Mutating a minibinder against a phage tail terminator protein

The target is a phage tail terminator protein from Coriobacteriia.

Target sequence: MSPARSIDLVDVAAKRLREAGYKDADVKRLADVSDGGIAVRRVPATTTGTYYDGTRNVSYLFQVAVARESERQAIDECCDIAELLTHADLASENGTYRLTSTEVYTDPQELELTDSGITVWECRFKAIITTKGRTTL

Starting binder sequence: DYDEFEEALYDFEDALRSGNPKERLEALDNLLDSFQRLLDKYGDEDDYYYEDFLEDFDDLIREYQRFRRRR

Predicted complex (target, then binder):
Amino acid sequence: MSPARSIDLVDVAAKRLREAGYKDADVKRLADVSDGGIAVRRVPATTTGTYYDGTRNVSYLFQVAVARESERQAIDECCDIAELLTHADLASENGTYRLTSTEVYTDPQELELTDSGITVWECRFKAIITTKGRTTL
Amino acid sequence: DYDEFEEALYDFEDALRSGNPKERLEALDNLLDSFQRLLDKYGDEDDYYYEDFLEDFDDLIREYQRFRRRR
């Protein structure tokens, strides 16, 4: 029996950011950017509908956190990323979902300022996808 | 389960009051992870939890920002 594959949307999003020049973008925890960098991580998601064949319609949320020593840079990059990802090709590379749309769910906003002066800004996205019923969100 | 999520929420609120920035980010990470596990376990039957979480999450981020700025 094969294990269920995980939705790879956040991995694809991080890859699109690296391709656009954000070389420190990766799938990781928010705490991992306390010294700088860009984290992409999922936010809790829910099934919004189930079709008769077991296909699920999912509201899949994810977050990008941008941590920089310059607040202007963190803001500008977070805003640029919000624009970039809503127009990016976020189709699955491991076949776990079909993408309908991606939109900004929460506009760029400040999240944290570290004692060393690293500013963290975040933006959240909502992707509407369809999956097979056993796919791990 | 609910106990895991409630513990993560308590830890997050404690980190807001007395944690350093990395501890606050870790607590937020843990809160998000614990809620996803709760949804995975009880999902389709309790969509109200998801709606409540989304509203609460936005409120938590605003509280996070207000608490920081008072320092």

All structures here are predicted, and every outcome comes from comparing computed interfaces rather than from measurement.

Step 1 applies D29V/D58E to the starting binder, and predicted affinity decreases sharply. Binder Asp29, in helix 2, forms salt bridges with target Arg29 and Arg41 and hydrogen bonds with the backbone of target Leu30 and Ala31. Valine's hydrocarbon side chain can do neither. Glutamate at binder position 58, in helix 3, keeps the charge that pairs with target Arg124, so losing Asp29 is the likelier cause, though the variant has no reliable binding pose to inspect.

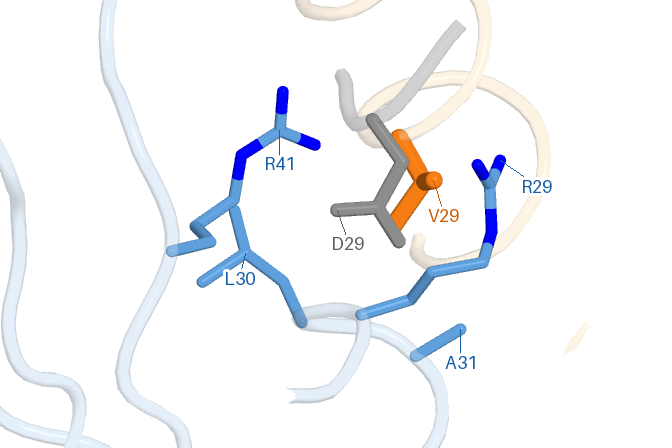
D29V laid onto the earlier pose, with the old side chain in gray, the new one in orange, and target Arg29, Leu30, Ala31 and Arg41 in blue. These views use one predicted model apiece and draw its polar contacts as dashes; a bond that most other predictions lack is treated as absent in the text.

Step 2 tries D29Q/L32Q/F35A/L54F, which is predicted to destabilize the complex severely. Glutamine at binder position 29 can hydrogen bond but has no charge to offer the arginines. Binder Leu32 and Phe35, which both rest on target Pro44, become polar and small respectively, while Leu54 had only grazed the target. With no dependable pose, the blame cannot be divided.

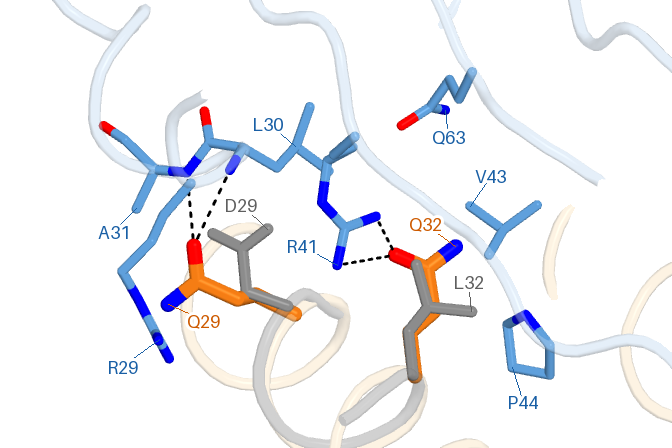
D29Q and L32Q near target Arg29, Arg41, Pro44 and Gln63.

In step 3, F35M/Q36L outperforms the starting design in silico. In binder helix 2, Met35 takes over phenylalanine's contact with target Pro44. Leu36 gives up glutamine's hydrogen bond to the target Ala45 backbone but lies along target Arg42, Val43 and Pro44. Binder Leu32 now also reaches Val43, and binder Asp40 pairs with Arg42, although binder Leu28 leaves target Leu111 and binder Tyr50 loses its backbone hydrogen bond to Pro44. Better nonpolar cover of this strand and loop plausibly outweighs the losses. Both mutations are carried forward in the running best.

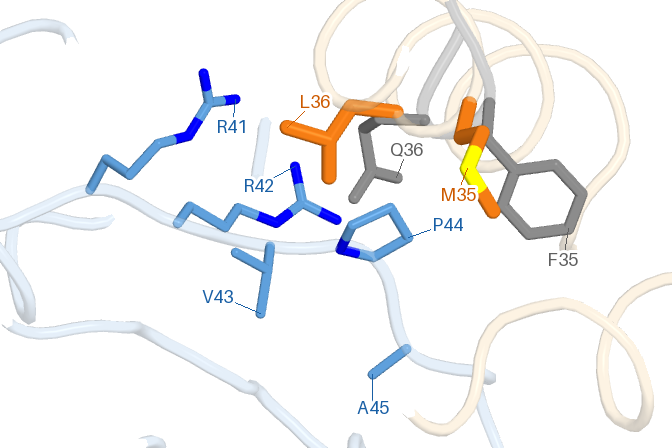
Q36L and F35M beside target Arg42, Val43, Pro44 and Ala45.

Step 4, K22R/D29E/E51P/D56G, is expected to reduce affinity greatly, and its placement on the target is uncertain. Glutamate keeps the charge at binder position 29, but its extra carbon may push the carboxylate out of register. Proline and glycine could also weaken binder helix 3, even though positions 51 and 56 have no steady contacts. K22R is a mild change at a contact with target Ser34.

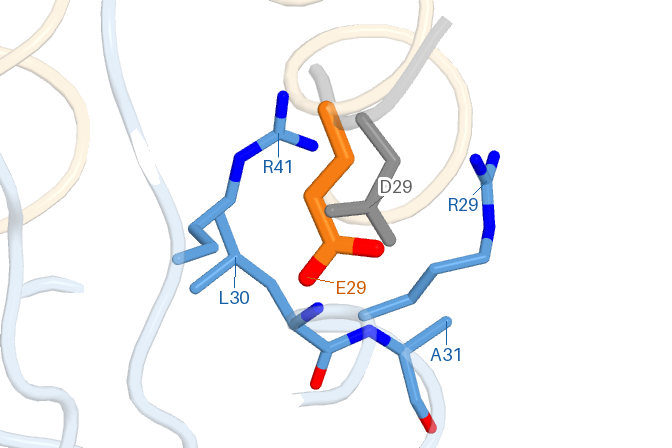
D29E laid onto the earlier pose, with target Arg29, Leu30, Ala31 and Arg41.

Step 5 introduces D29Q/D40L/E51T/F57L and underperforms the running best by a wide margin in silico. It removes the binder charges that pair with target Arg29, Arg41 and Arg42, and replaces the binder ring lying against target Arg124. No trustworthy pose emerges, but stripping acids from opposite a basic surface is a likely cause.

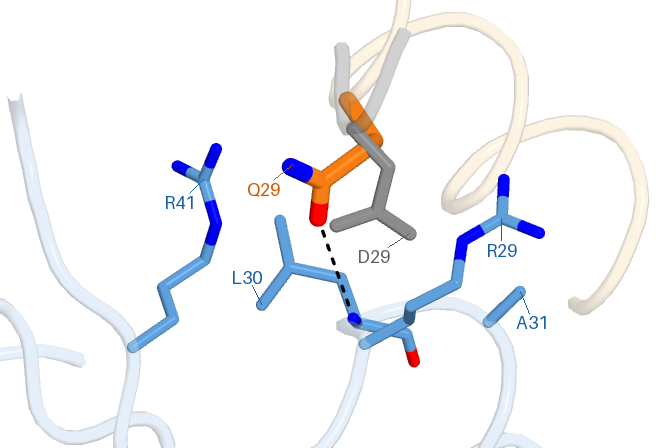
D29Q with target Arg29, Leu30, Ala31 and Arg41.

With L25V/D29F/D40I/F57I in step 6, predicted affinity again decreases steeply. The same binder acids become hydrophobic, and valine shortens binder Leu25, which bridges target Leu30, Ala31, Leu111 and Glu112. The model cannot settle on a pose, so lost charge pairing and poorer packing remain inferences.

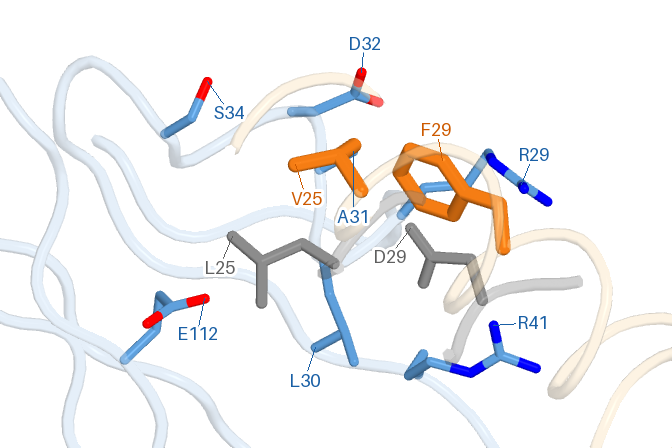
D29F and L25V laid onto the earlier pose, near target Arg29, Leu30, Arg41 and Glu112.

Step 7 makes E45T/Q65F, and predicted affinity is essentially unchanged. Binder position 45, in a loop, stays clear of the target. In helix 3, binder Gln65 has no steady contact in the running best, whereas Phe65 reaches target Leu111. That hydrophobic pairing brings no evident gain here, and neither mutation is kept.

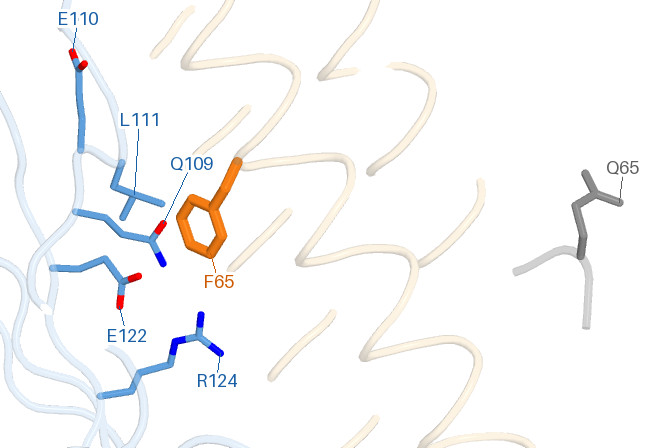
Q65F near target Gln109, Leu111 and Glu122, with the old binder laid onto the new pose.

Step 8, D29S/N30L, is predicted to destabilize the complex. Binder Ser29 only brushes the residues that aspartate gripped, and leucine at binder position 30 loses asparagine's hydrogen bond to target Arg29. Binder Glu26 picks up a salt bridge with that arginine, while binder Leu25 shifts from target Ala31 toward Ser34. The new pairing apparently cannot replace the original polar network.

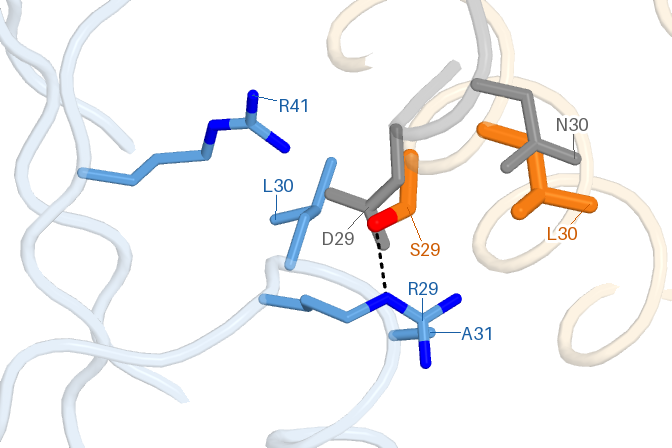
D29S and N30L facing target Arg29, Leu30, Ala31 and Arg41.

In step 9, L36I/I61F performs on a par with the running best in silico. Binder Ile36 covers target Arg42, Val43 and Pro44 just as leucine does, suggesting that either shape fits. Binder Phe61, in helix 3, adds a contact with target Arg124 without a noticeable return.

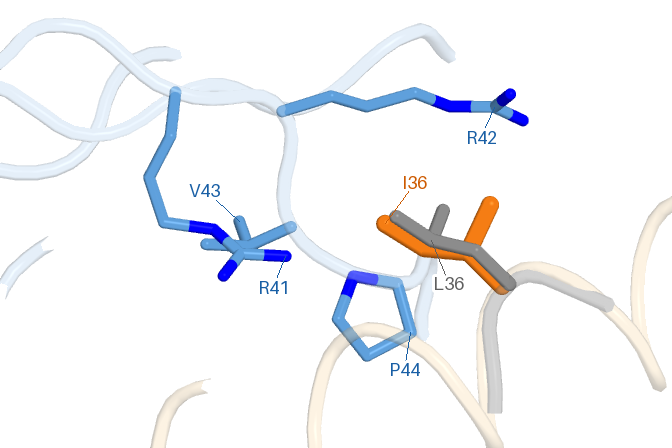
L36I against target Arg41, Arg42, Val43 and Pro44.

Step 10 brings L25Y/L28P, and predicted affinity decreases drastically. Both binder leucines normally sit against target Leu30. Tyrosine may be too bulky for position 25, and proline, lacking a backbone amide hydrogen, is likely to distort helix 2 right beside Asp29. Either could explain why no convincing pose is found.

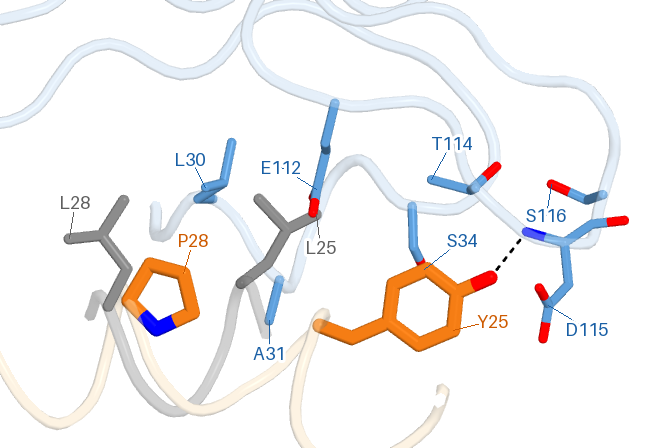
L25Y and L28P near target Leu30, Ala31, Ser34 and Glu112.

Step 11, D44N/F57W, is expected to leave affinity about where it is. Asparagine at binder loop position 44 gives up salt bridges with target Arg56 and Arg134, while binder Trp57 leans on target Arg124 as phenylalanine did. These loop charge pairs seem dispensable, unless the larger ring offsets their loss.

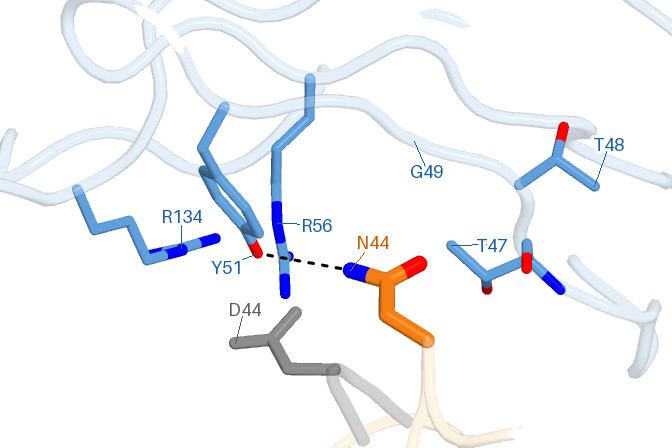
D44N near target Thr47, Tyr51, Arg56 and Arg134.

Step 12 combines E26R/D44V/L54I/E55K, with no appreciable effect on predicted affinity. Binder Arg26 loosens glutamate's contact with target Ala31, and binder Val44 trades the loop salt bridges for a contact with target Thr48. Binder Ile54 spreads from target Ala45 onto Pro44 and Thr46, while Lys55 stays off the target. Small gains and losses may cancel.

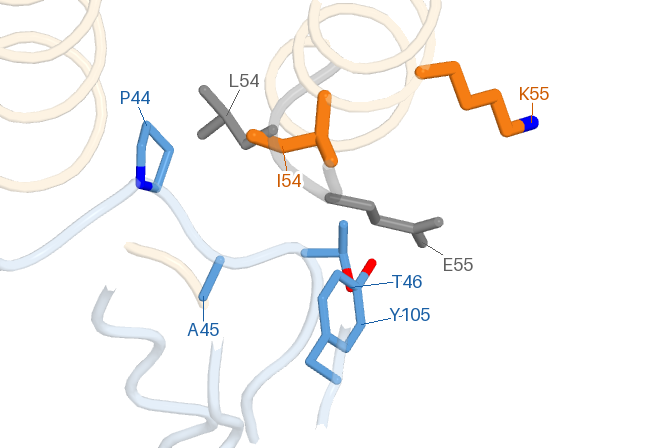
L54I and E55K near target Pro44, Ala45, Thr46 and Tyr105.

In step 13, Y50H/F57Y roughly matches the running best in silico. Binder Tyr57 keeps target Arg124, reaches Val43 and hydrogen bonds to Gln63, while binder His50 drops a marginal contact with Thr46. However, binder Asp29 loses its backbone hydrogen bond to target Arg41, and binder Leu32 slips off Val43, perhaps offsetting the new bond.

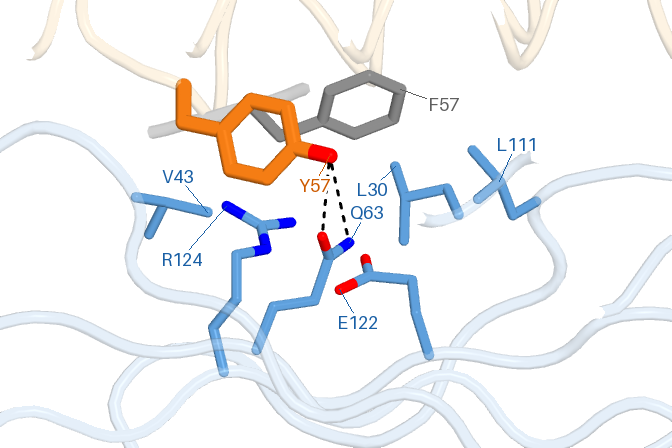
F57Y among target Val43, Gln63, Leu111 and Arg124.

Step 14 tries L54F/D58T, and the predicted stability of the complex holds steady. Binder Phe54 only skims the target loop from Pro44 to Thr46, and binder Thr58 gives up aspartate's salt bridge to target Arg124. That bridge therefore appears to contribute little.

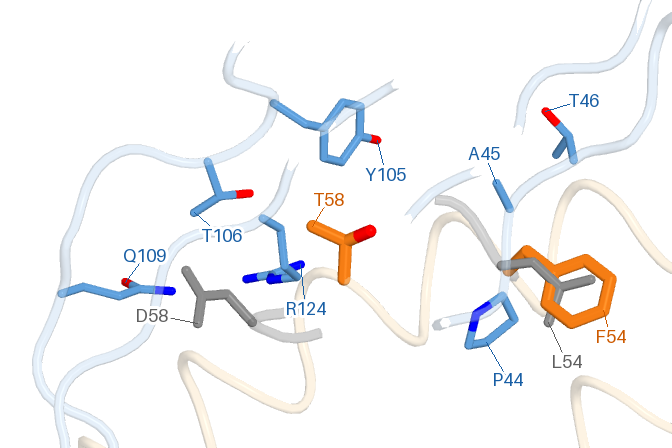
L54F and D58T near target Pro44, Thr46, Tyr105 and Arg124.

Predicted affinity also stays level in step 15, with L32F/L54F. Binder Phe32 touches target Arg41, Val43 and Pro44, as leucine does, and binder Phe54 now settles onto target Pro44, Ala45 and Thr46. Extra hydrophobic bulk at these positions seems tolerated but unrewarded.

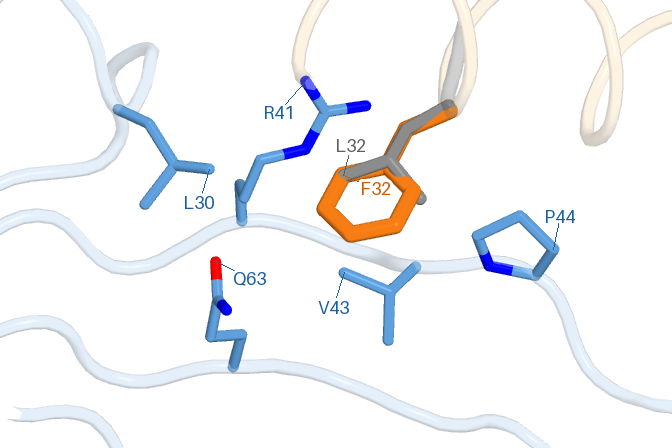
L32F beside target Arg41, Val43, Pro44 and Gln63.

Step 16, N20R/L39A/K41Y/L54E, is expected to neither enhance nor reduce affinity appreciably. Binder Arg20, in a loop, gains a salt bridge to target Asp115, and binder Glu54 bonds to target Thr46 and Lys126. Against this, binder Ala39 no longer reaches target Ala45, and the binder's Asp29 and Leu32 lose the same contacts as in step 13. Binder Tyr41 touches nothing steadily. Exposed polar pairs compete with water, which may limit their worth.

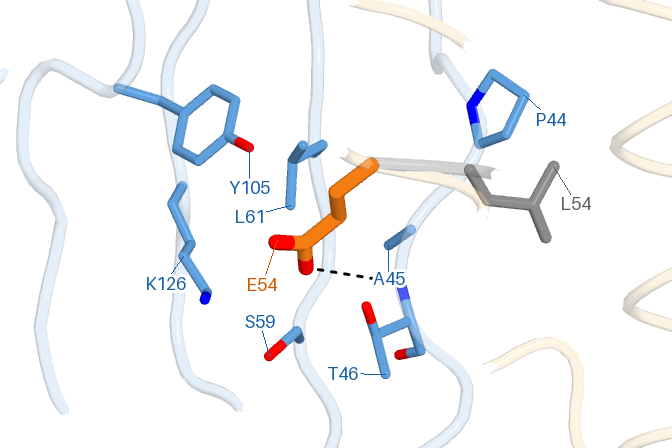
L54E near target Ala45, Thr46, Leu61 and Lys126.

Step 17 makes Y42T/L54E and about ties with the running best in silico. Binder position 42 stays off the target, and this time so does Glu54, casting doubt on its bonds in step 16. Binder Arg68 gains a contact with target Glu110, while binder Leu32 loses Val43. Position 54 seems largely indifferent to side-chain chemistry.

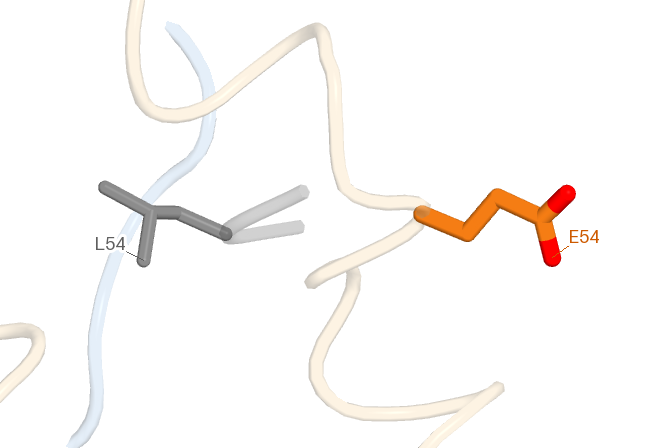
L54E, with the old binder laid onto the new pose and no target residue close enough to be drawn.

In step 18, L32Q/I61L/Q65F/R68I is predicted to stabilize the complex greatly. Binder Gln32 gives up leucine's contact with target Arg41 but stays against Val43 and Pro44, and its amide hydrogen bonds to target Gln63 and Arg124. In helix 3, positions that had no steady contact now engage the target: Leu61 meets Arg124, Phe65 covers Gln109, Leu111 and Glu122, and Ile68 lies along Glu110, Leu111 and Glu112. Binder Tyr64 also gains a hydrogen bond to the target Leu111 backbone.

Hydrophobic side chains plausibly suit these strands because they can bury Leu111 and the carbon stems of its polar neighbors. No single mutation can be credited, though. Q65F brought no gain in step 7, and L32Q was part of the large predicted loss in step 2, where Asp29 was missing. All four mutations join the running best.

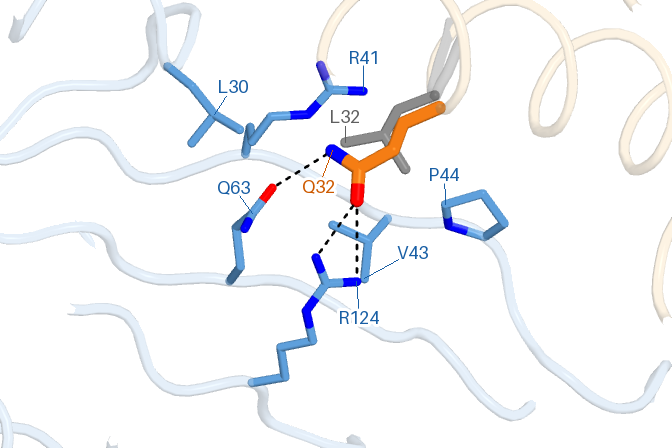
L32Q with target Val43, Pro44, Gln63 and Arg124.

Step 19 applies L25I/D29T/D40E/L54K to this new running best, and predicted affinity decreases markedly. Binder Thr29 keeps a hydrogen bond to the target Ala31 backbone but loses the salt bridges. Binder Ile25 misses target Leu111, Glu40 hardly reaches target Arg42, and Lys54 shifts from target Thr46 to Pro44 and Ala45. Binder Gln32 also swaps its bond to target Gln63 for one to Arg41. Helix 2 seems to lose its grip at several points together.

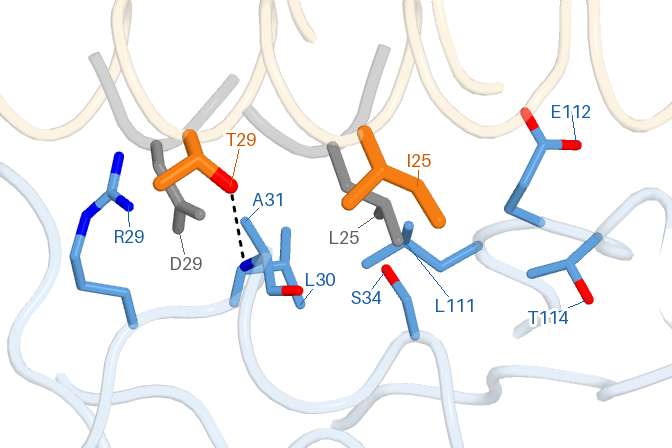
D29T and L25I near target Arg29, Leu30, Ala31 and Leu111.

The best design overall is that of step 18, carrying L32Q/F35M/Q36L/I61L/Q65F/R68I. It far outperforms the starting binder in silico, and its interface is modelled with confidence.

Final binder sequence: DYDEFEEALYDFEDALRSGNPKERLEALDNLQDSMLRLLDKYGDEDDYYYEDFLEDFDDLLREYFRFIRRR

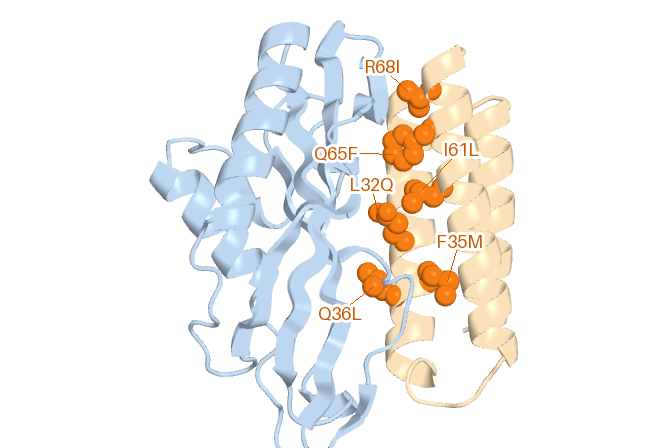
The whole final complex, with the target in pale blue, the binder in pale orange and side chains that differ from the start as orange spheres.

The predictions favor a binder that anchors helix 2 with Asp29, whose short acidic side chain reaches both target Arg29 and Arg41 and the backbone of Leu30 and Ala31. Every variant lacking it fares worse, although each also carries other mutations. Binder Asn30, Asp33 and Asp40 extend the polar match to the target's arginines. Around this anchor, the models favor leucine at binder positions 25 and 28 against target Leu30, Met35 with leucine or isoleucine at 36 over the Arg42 to Pro44 stretch, and Gln32 bonding to target Gln63 and Arg124. On helix 3 they favor Leu61, Tyr64, Phe65 and Ile68 together, covering target Leu111, Arg124 and their neighbors.

Binder positions 44, 54 and 58 appear tolerant, as does the choice of aromatic ring at 57, and added contacts there bring no clear predicted gain. The predictions argue against replacing Asp29, even with glutamate, and, less firmly, against reshaping Leu25 or putting proline or glycine into the binding helices.